Design review: a minibinder for a Bet v I/major latex protein family target

The target is a Bet v I/major latex protein domain-containing protein from the plant order Myrtales; the sequence used may be a single domain of it.

Target sequence: MGLEGKLEFEVEIQSSADEFYNIWRNHMYHLPNASSDAVQSVQLHEGEWHSEDAVKLWTYTVEGKTLTVKERIEVDDANKVLIFNIIGGDLLEEFKTFKAIVKMIAKSDGRGSLAKWTLEYEKLHEGVADPTACKDLEIKLTKDTDAHIINNA

The starting design is a minibinder of 64 residues: SLREEIIRMPRNLLSVFEEFLKDIEEMIKEGSDPNKVLFEIKGFSQYFKNQLKIIEEKVEKLLQ

Predicted complex (target, then binder):
Amino acid sequence: MGLEGKLEFEVEIQSSADEFYNIWRNHMYHLPNASSDAVQSVQLHEGEWHSEDAVKLWTYTVEGKTLTVKERIEVDDANKVLIFNIIGGDLLEEFKTFKAIVKMIAKSDGRGSLAKWTLEYEKLHEGVADPTACKDLEIKLTKDTDAHIINNA
Amino acid sequence: SLREEIIRMPRNLLSVFEEFLKDIEEMIKEGSDPNKVLFEIKGFSQYFKNQLKIIEEKVEKLLQ
């Protein structure tokens, strides 16, 4: 069994691709409000908030455990793609590399959008499980972001 | 270190606030719905308060 892996999944949401993308691209300070049980904070650690050079420190809870990660993003605004590169924290105790990728796709009927997620990773060793808890978290965060936009728009 | 975090966090928070204000200015210039502007202000206001609370908690750890 190889150490490299990938999980792909999609979440249908009611918000537009632009609305969702803007939260995750520019206004992540909404996330602790939107998903307060899962995300305790998203802090600027280094650089500037909108910059790809920024390092953001996440404090979040999965299955009753509070974890931290440091991330740096890559953006493709034209295609509404965000790449969250994990550069430090708890995930790197199990994974040599880890990135989360979201692409926002407008639906052809104009009703809502689709969040297409990919988790790409390399495990430190064969005993590391696939990151299904991370997948479940991204699904939750996507749905909570959508609800936050709809209920407060 | 904890002390370095306590020094850096307010400076970084100020930087995020400045970027937030630029975002609000652009929304107003683009004619955004005032309700969308309020949505961002309320979101950032809660975020700002939460960040100050985290800084307070870190300073309290220095007492231990």

The site on the target spans a helical surface around Tyr29, His30 and Asn33, a strand running from Gln40 to Glu46, and loops carrying His27, Glu48, Trp49 and His50. The binder's first helix lies along the end of the strand and the loops, while its second crosses the helical surface and reaches the strand at Val42 and Gln43.

All structures and binding effects here are computed estimates, still to be confirmed by experiment. Each mutant is built on, and compared with, the current lead, which at first is the starting design.

1. The Y47N variant of the binder is predicted to lose affinity. Tyr47, on the second helix, packs against the target's Tyr29 and Trp49 and hydrogen-bonds to the Val42 backbone. The shorter asparagine keeps only the Tyr29 contact. A new hydrogen bond from binder Asn50 to the target's Gln40 backbone apparently does not make up the difference in this background.

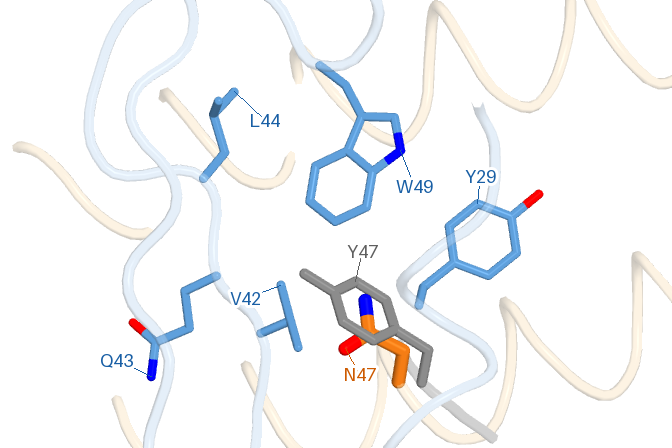
Y47N beside target Tyr29, Val42 and Trp49, with the old side chain in gray, the new one in orange and target residues in blue. These views use one predicted model apiece and draw its polar contacts as dashes; the text goes by what most predictions agree on, which may be fewer bonds.

2. G43Y+Y47R: a far worse binder by prediction. Binder Gly43 sits close enough to the target for its backbone to hydrogen-bond to Asn33, so a tyrosine there may not fit. Arginine at 47 also replaces an aromatic contact with a flexible, charged one. The mutant has no reliable modelled pose, and either substitution could be responsible.

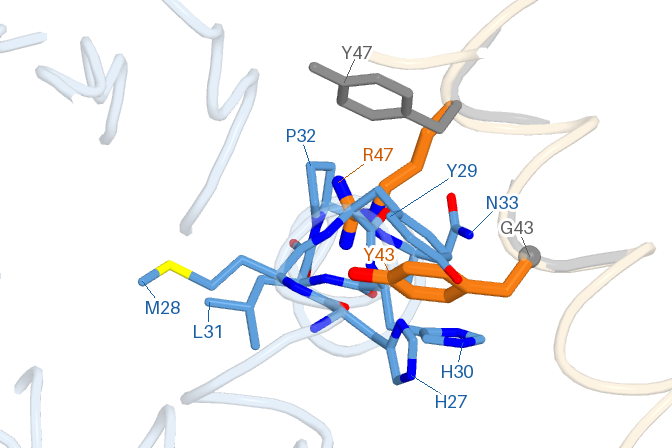
G43Y+Y47R laid onto the earlier design's pose, near target Tyr29, His30, Pro32 and Asn33.

3. The sequence containing Y47D+Q51E is predicted to bind the target much more loosely. Tyr47 loses its ring, and binder Gln51, which packs on and hydrogen-bonds to target Gln43, becomes an acid. Carboxylates are costly to shield from water, which may matter along this uncharged stretch of strand, but the complex is too uncertain to show new contacts.

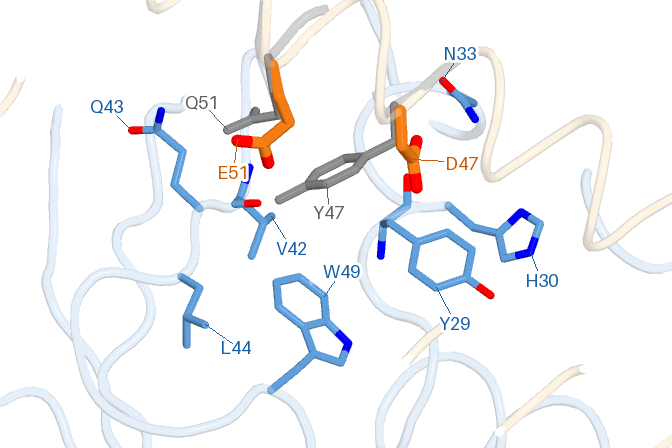
Y47D+Q51E laid onto the earlier design's pose, near target Tyr29, Val42, Gln43 and Trp49.

4. The E40V+Y47V variant suffers a large loss of computed affinity. Glu40, on the second helix, hydrogen-bonds to the target's Tyr29 and His30 and rests against His27 and His30. Valine's side chain can make neither those bonds nor the one from Tyr47 to Val42, and it is a poorer helix former. No dependable pose emerges, and the two effects cannot be separated.

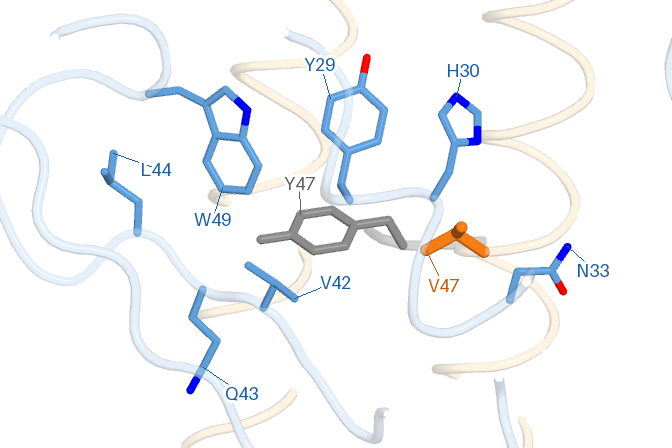
The Y47V substitution with target Tyr29, Val42 and Trp49.

5. F44G: a worse binder in the model. Phe44, on the second helix, packs against target Tyr29, which glycine hardly reaches. The lost aromatic contact is the likely cause, although glycine may also loosen the helix.

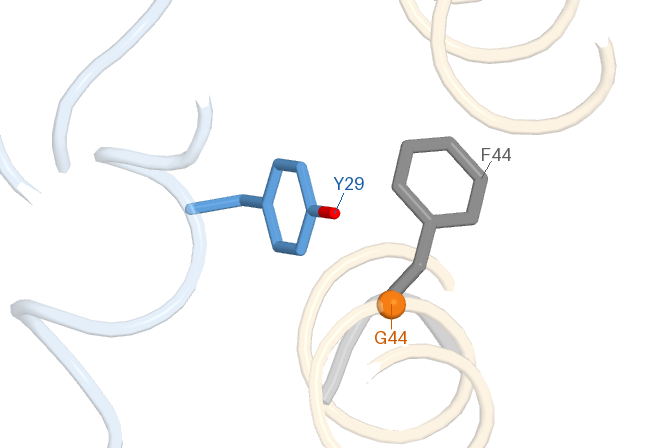
F44G next to target Tyr29.

6. The sequence containing V16A is expected to bind more loosely. Val16, on the first helix, touches the target's Leu44 and Trp49, whereas alanine touches only Trp49. Binder Glu19 also loses a hydrogen bond to His50, and Glu40 its packing on His30, while Asp23 gains contact with His50. In this background, the smaller side chain seems to shift how the binder sits.

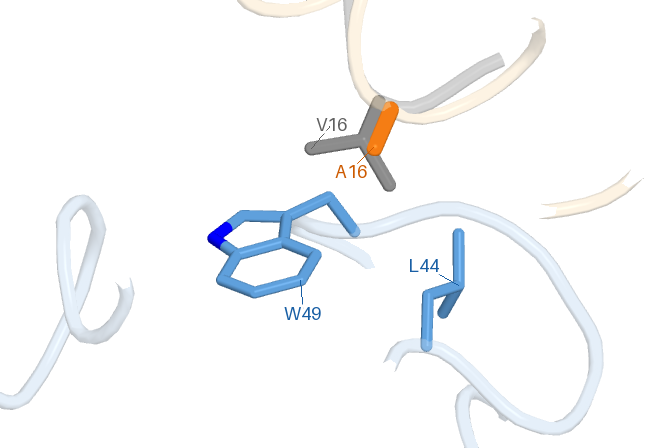
V16A with target Leu44 and Trp49.

7. The E40R+F44L variant loses much of its predicted affinity. Arginine reverses the charge facing the target's His27, Tyr29 and His30 and cannot accept hydrogen bonds as Glu40 can. Leucine removes a ring from beside Tyr29. Both are plausible causes, but the model cannot place this mutant with confidence.

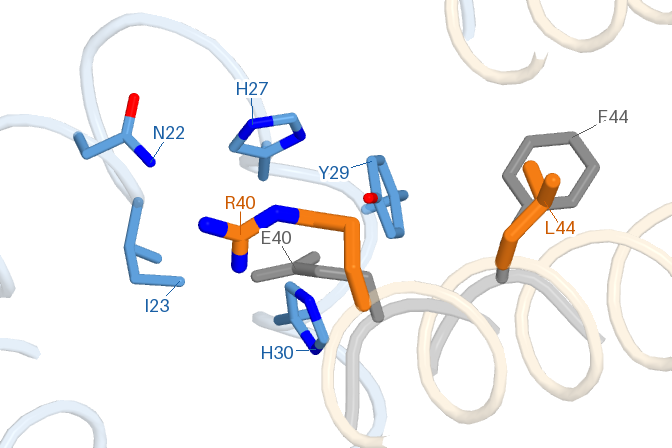
E40R+F44L near target His27, Tyr29 and His30.

8. D23E+Q46Y: a better binder by prediction, and the new lead. On the first helix, Asp23 packs on target His27 and hydrogen-bonds to His50; the longer glutamate bonds to both histidines. On the second, Tyr46 keeps the contact Gln46 has with target Asn33 and adds Pro32, a natural partner for an aromatic ring. Along the strand, binder Met9 meets Gln43, Asn50 bonds to the Gln40 backbone, and Gln51 moves its hydrogen bond from Gln43 to Ser41. The bond from binder Gly43 to Asn33 and the packing of Glu40 on His30 drop out. The gain belongs to the pair, since neither substitution is tested alone.

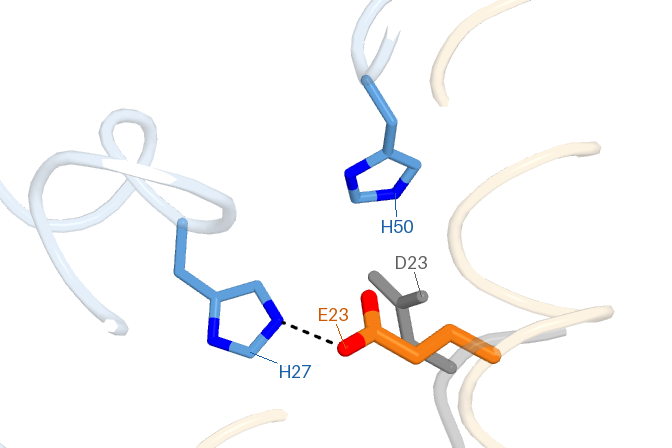
The D23E substitution with target His27 and His50.

9. The sequence containing F44W is predicted to bind far more loosely. Tryptophan keeps the packing of Phe44 on target Tyr29, adds a hydrogen bond to it and reaches Trp49. However, binder Phe20 loses Tyr29, Glu23 stops packing on His27, and Met9 leaves Gln43. The larger ring may displace the first helix, at a cost that new bonds from Glu23 to Tyr29 and Gln51 to Gln43 do not repay.

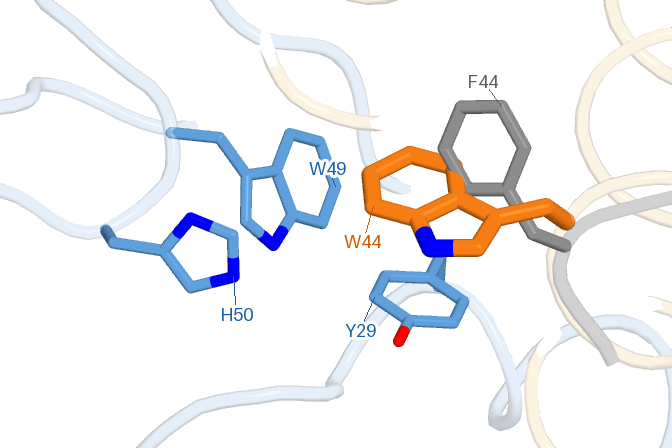
F44W among target Tyr29, Trp49 and His50.

10. The R8I variant essentially keeps its predicted affinity. Arg8, early in the first helix, leans on target His45, while isoleucine makes no lasting contact. This peripheral interaction appears to contribute little, and the current lead stands.

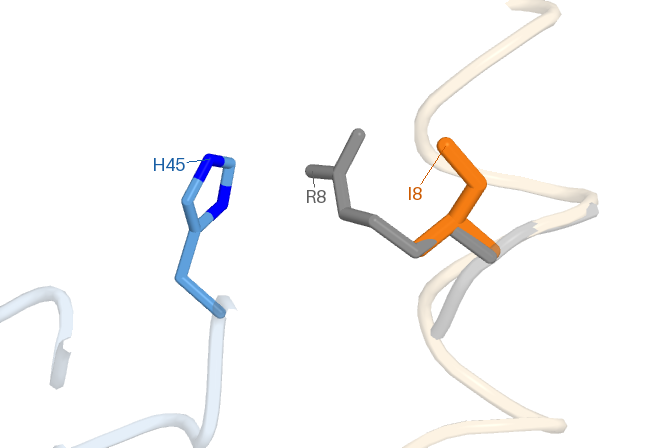
R8I near target His45.

11. E19R+E23K: a far worse binder in the model. Binder Glu19 lies close to the target's Glu48, so a positive charge might seem helpful. But Glu19 also hydrogen-bonds to the Trp49 and His50 backbone, and Glu23 to His27 and His50. The mutant yields no trustworthy pose, perhaps because basic side chains cannot replace these hydrogen-bond acceptors.

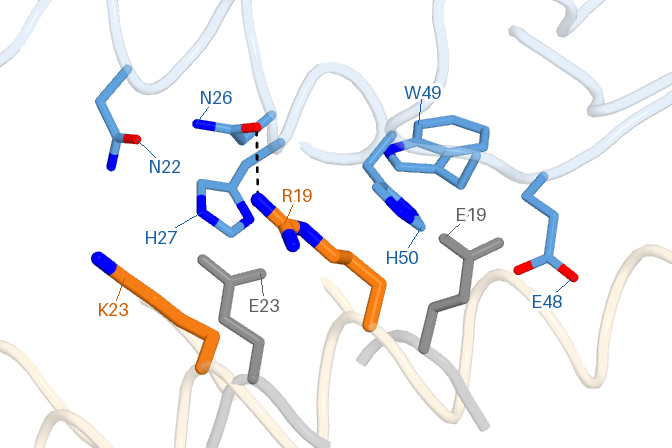
E19R+E23K near target His27, Glu48, Trp49 and His50.

12. The sequence containing N12F+E19Q is computed to bind much more loosely. Phenylalanine gives up the hydrogen bonds from binder Asn12 to the target's Leu44 and His45 backbone, and instead lies across Leu44, His45 and Glu46. Gln19 removes the like-charge pairing with Glu48 and keeps the backbone bond to Trp49, but loses the one to His50. The Met9 contact with target Gln43 and the Gln51 bond to Ser41 also go. Bulk at 12, a weaker acceptor at 19, or both could explain the result.

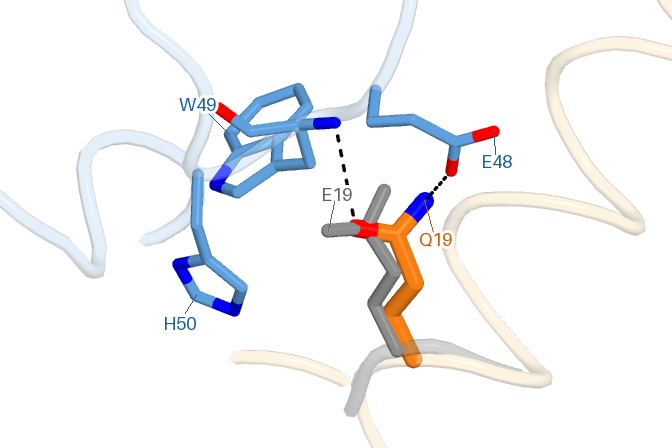
The E19Q substitution with target Glu48, Trp49 and His50.

13. The N12G variant keeps about the same predicted affinity. Glycine only grazes target Leu44 and loses both backbone bonds made by Asn12, so these appear dispensable. Their loss alone is therefore unlikely to explain the previous mutant. The current lead keeps Asn12.

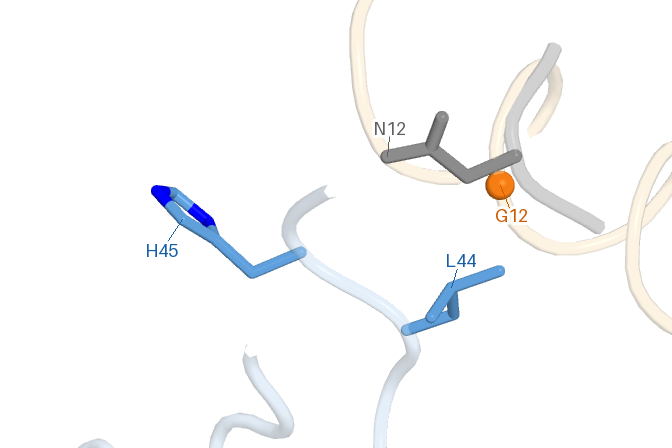
N12G beside target Leu44 and His45.

14. S15K+Y47N: a better binder by prediction, and the new lead. Ser15, on the first helix, scarcely contacts target Leu44, whereas lysine forms a salt bridge with Glu48 and a hydrogen bond to the Gly47 backbone. Asn47 gives up Trp49, but this time keeps the Val42 backbone bond and packs on Pro32 as well as Tyr29. Binder Tyr46, Asn50 and Gln51 gain contacts with target Ser36, Gln40 and Val42 respectively, while Glu19 loses its packing on Glu48 and Trp49 and its bond to Trp49. Y47N is unfavorable in the starting design, so either Lys15 outweighs it or the changed surroundings, now including Tyr46, suit it better. The mutants do not distinguish these readings.

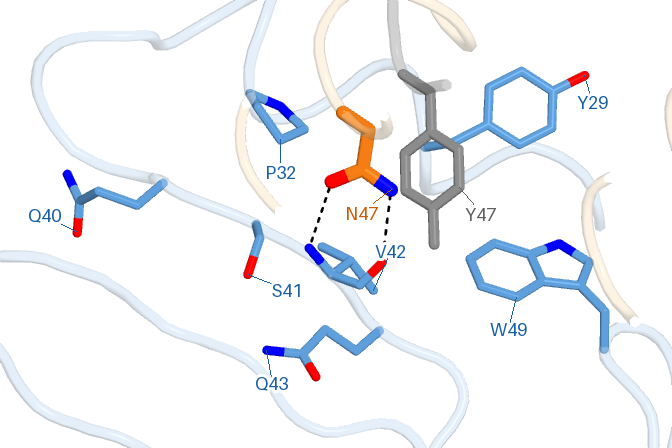
The Y47N substitution with target Tyr29, Pro32, Val42 and Trp49.

15. The sequence containing V16A is predicted to bind more tightly, and becomes the current lead. Valine touches target Leu44 and Trp49; alanine now keeps Leu44, the contact it loses in mutant 6. Binder Lys15 settles on Leu44, and Glu19 regains its Glu48 packing and Trp49 backbone bond, although Asn50 and Gln51 give up their newest strand contacts. With Lys15 and Asn47 present, a smaller residue may let the first helix sit closer to the loop. The same substitution thus has opposite effects in two backgrounds.

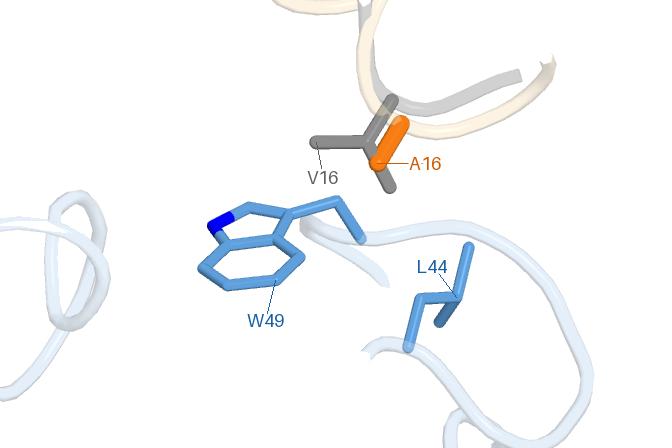
V16A in the current lead, with target Leu44 and Trp49.

16. The R8I+Q51T variant shows little change in predicted affinity. Isoleucine drops the hydrogen bond that Arg8 now makes to the target's His45 backbone, while threonine packs on target Gln43 as Gln51 does. Binder Glu40 also stops packing on His30. Both substituted positions appear tolerant, and neither substitution is carried forward.

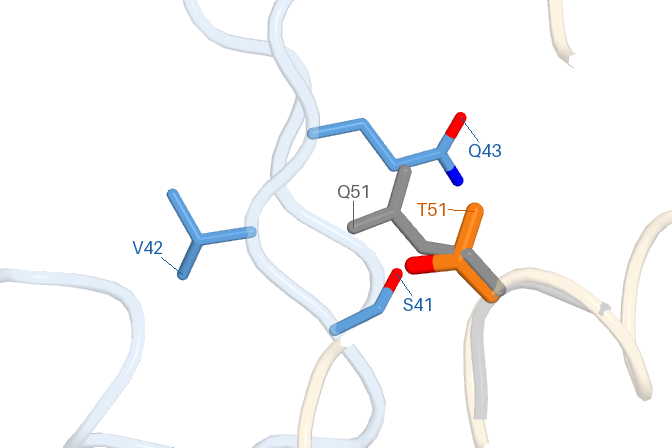
The Q51T substitution with target Ser41, Val42 and Gln43.

The best design is mutant 15, which carries S15K+V16A+D23E+Q46Y+Y47N. It is predicted to bind far better than the starting design, and its interface is modelled with confidence.

Final sequence: SLREEIIRMPRNLLKAFEEFLKEIEEMIKEGSDPNKVLFEIKGFSYNFKNQLKIIEEKVEKLLQ

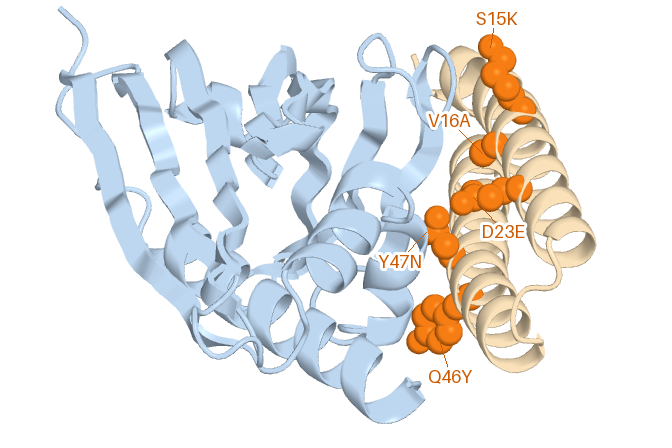
The final complex, with the target in pale blue, the binder in pale orange and side chains that differ from the start as orange spheres.

Against this target, the predictions favor aromatic packing on the helical surface, flanked by acidic hydrogen-bond acceptors. Binder Phe20 and Phe44 meet target Tyr29, and at 44 phenylalanine beats both glycine and tryptophan. Tyr46 covers Pro32 and Asn33, while Phe39, never varied, lies against His30, His148 and Asn152. Glutamates at 19, 23 and 40 engage the target's Trp49–His50 backbone and its His27, Tyr29, His30 and His50 side chains. Every mutant that replaces one with a neutral or basic residue fares far worse, though each also carries a second substitution.

Near the target's Glu48, the favored arrangement is lysine at binder position 15 with Glu19 retained. Position 47 does best with a side chain that packs on Tyr29 and bonds to the Val42 backbone: tyrosine at first, asparagine in the final setting. Alanine at 16 is likewise favored only in the later background. Binder positions 8 and 51 allow some freedom, as does 12 toward a smaller residue. The predictions caution against arginine, aspartate or valine at 47 and bulky rings at 12 or 43, all seen only in pairs, and against assuming that a substitution will behave the same way once its neighbors change.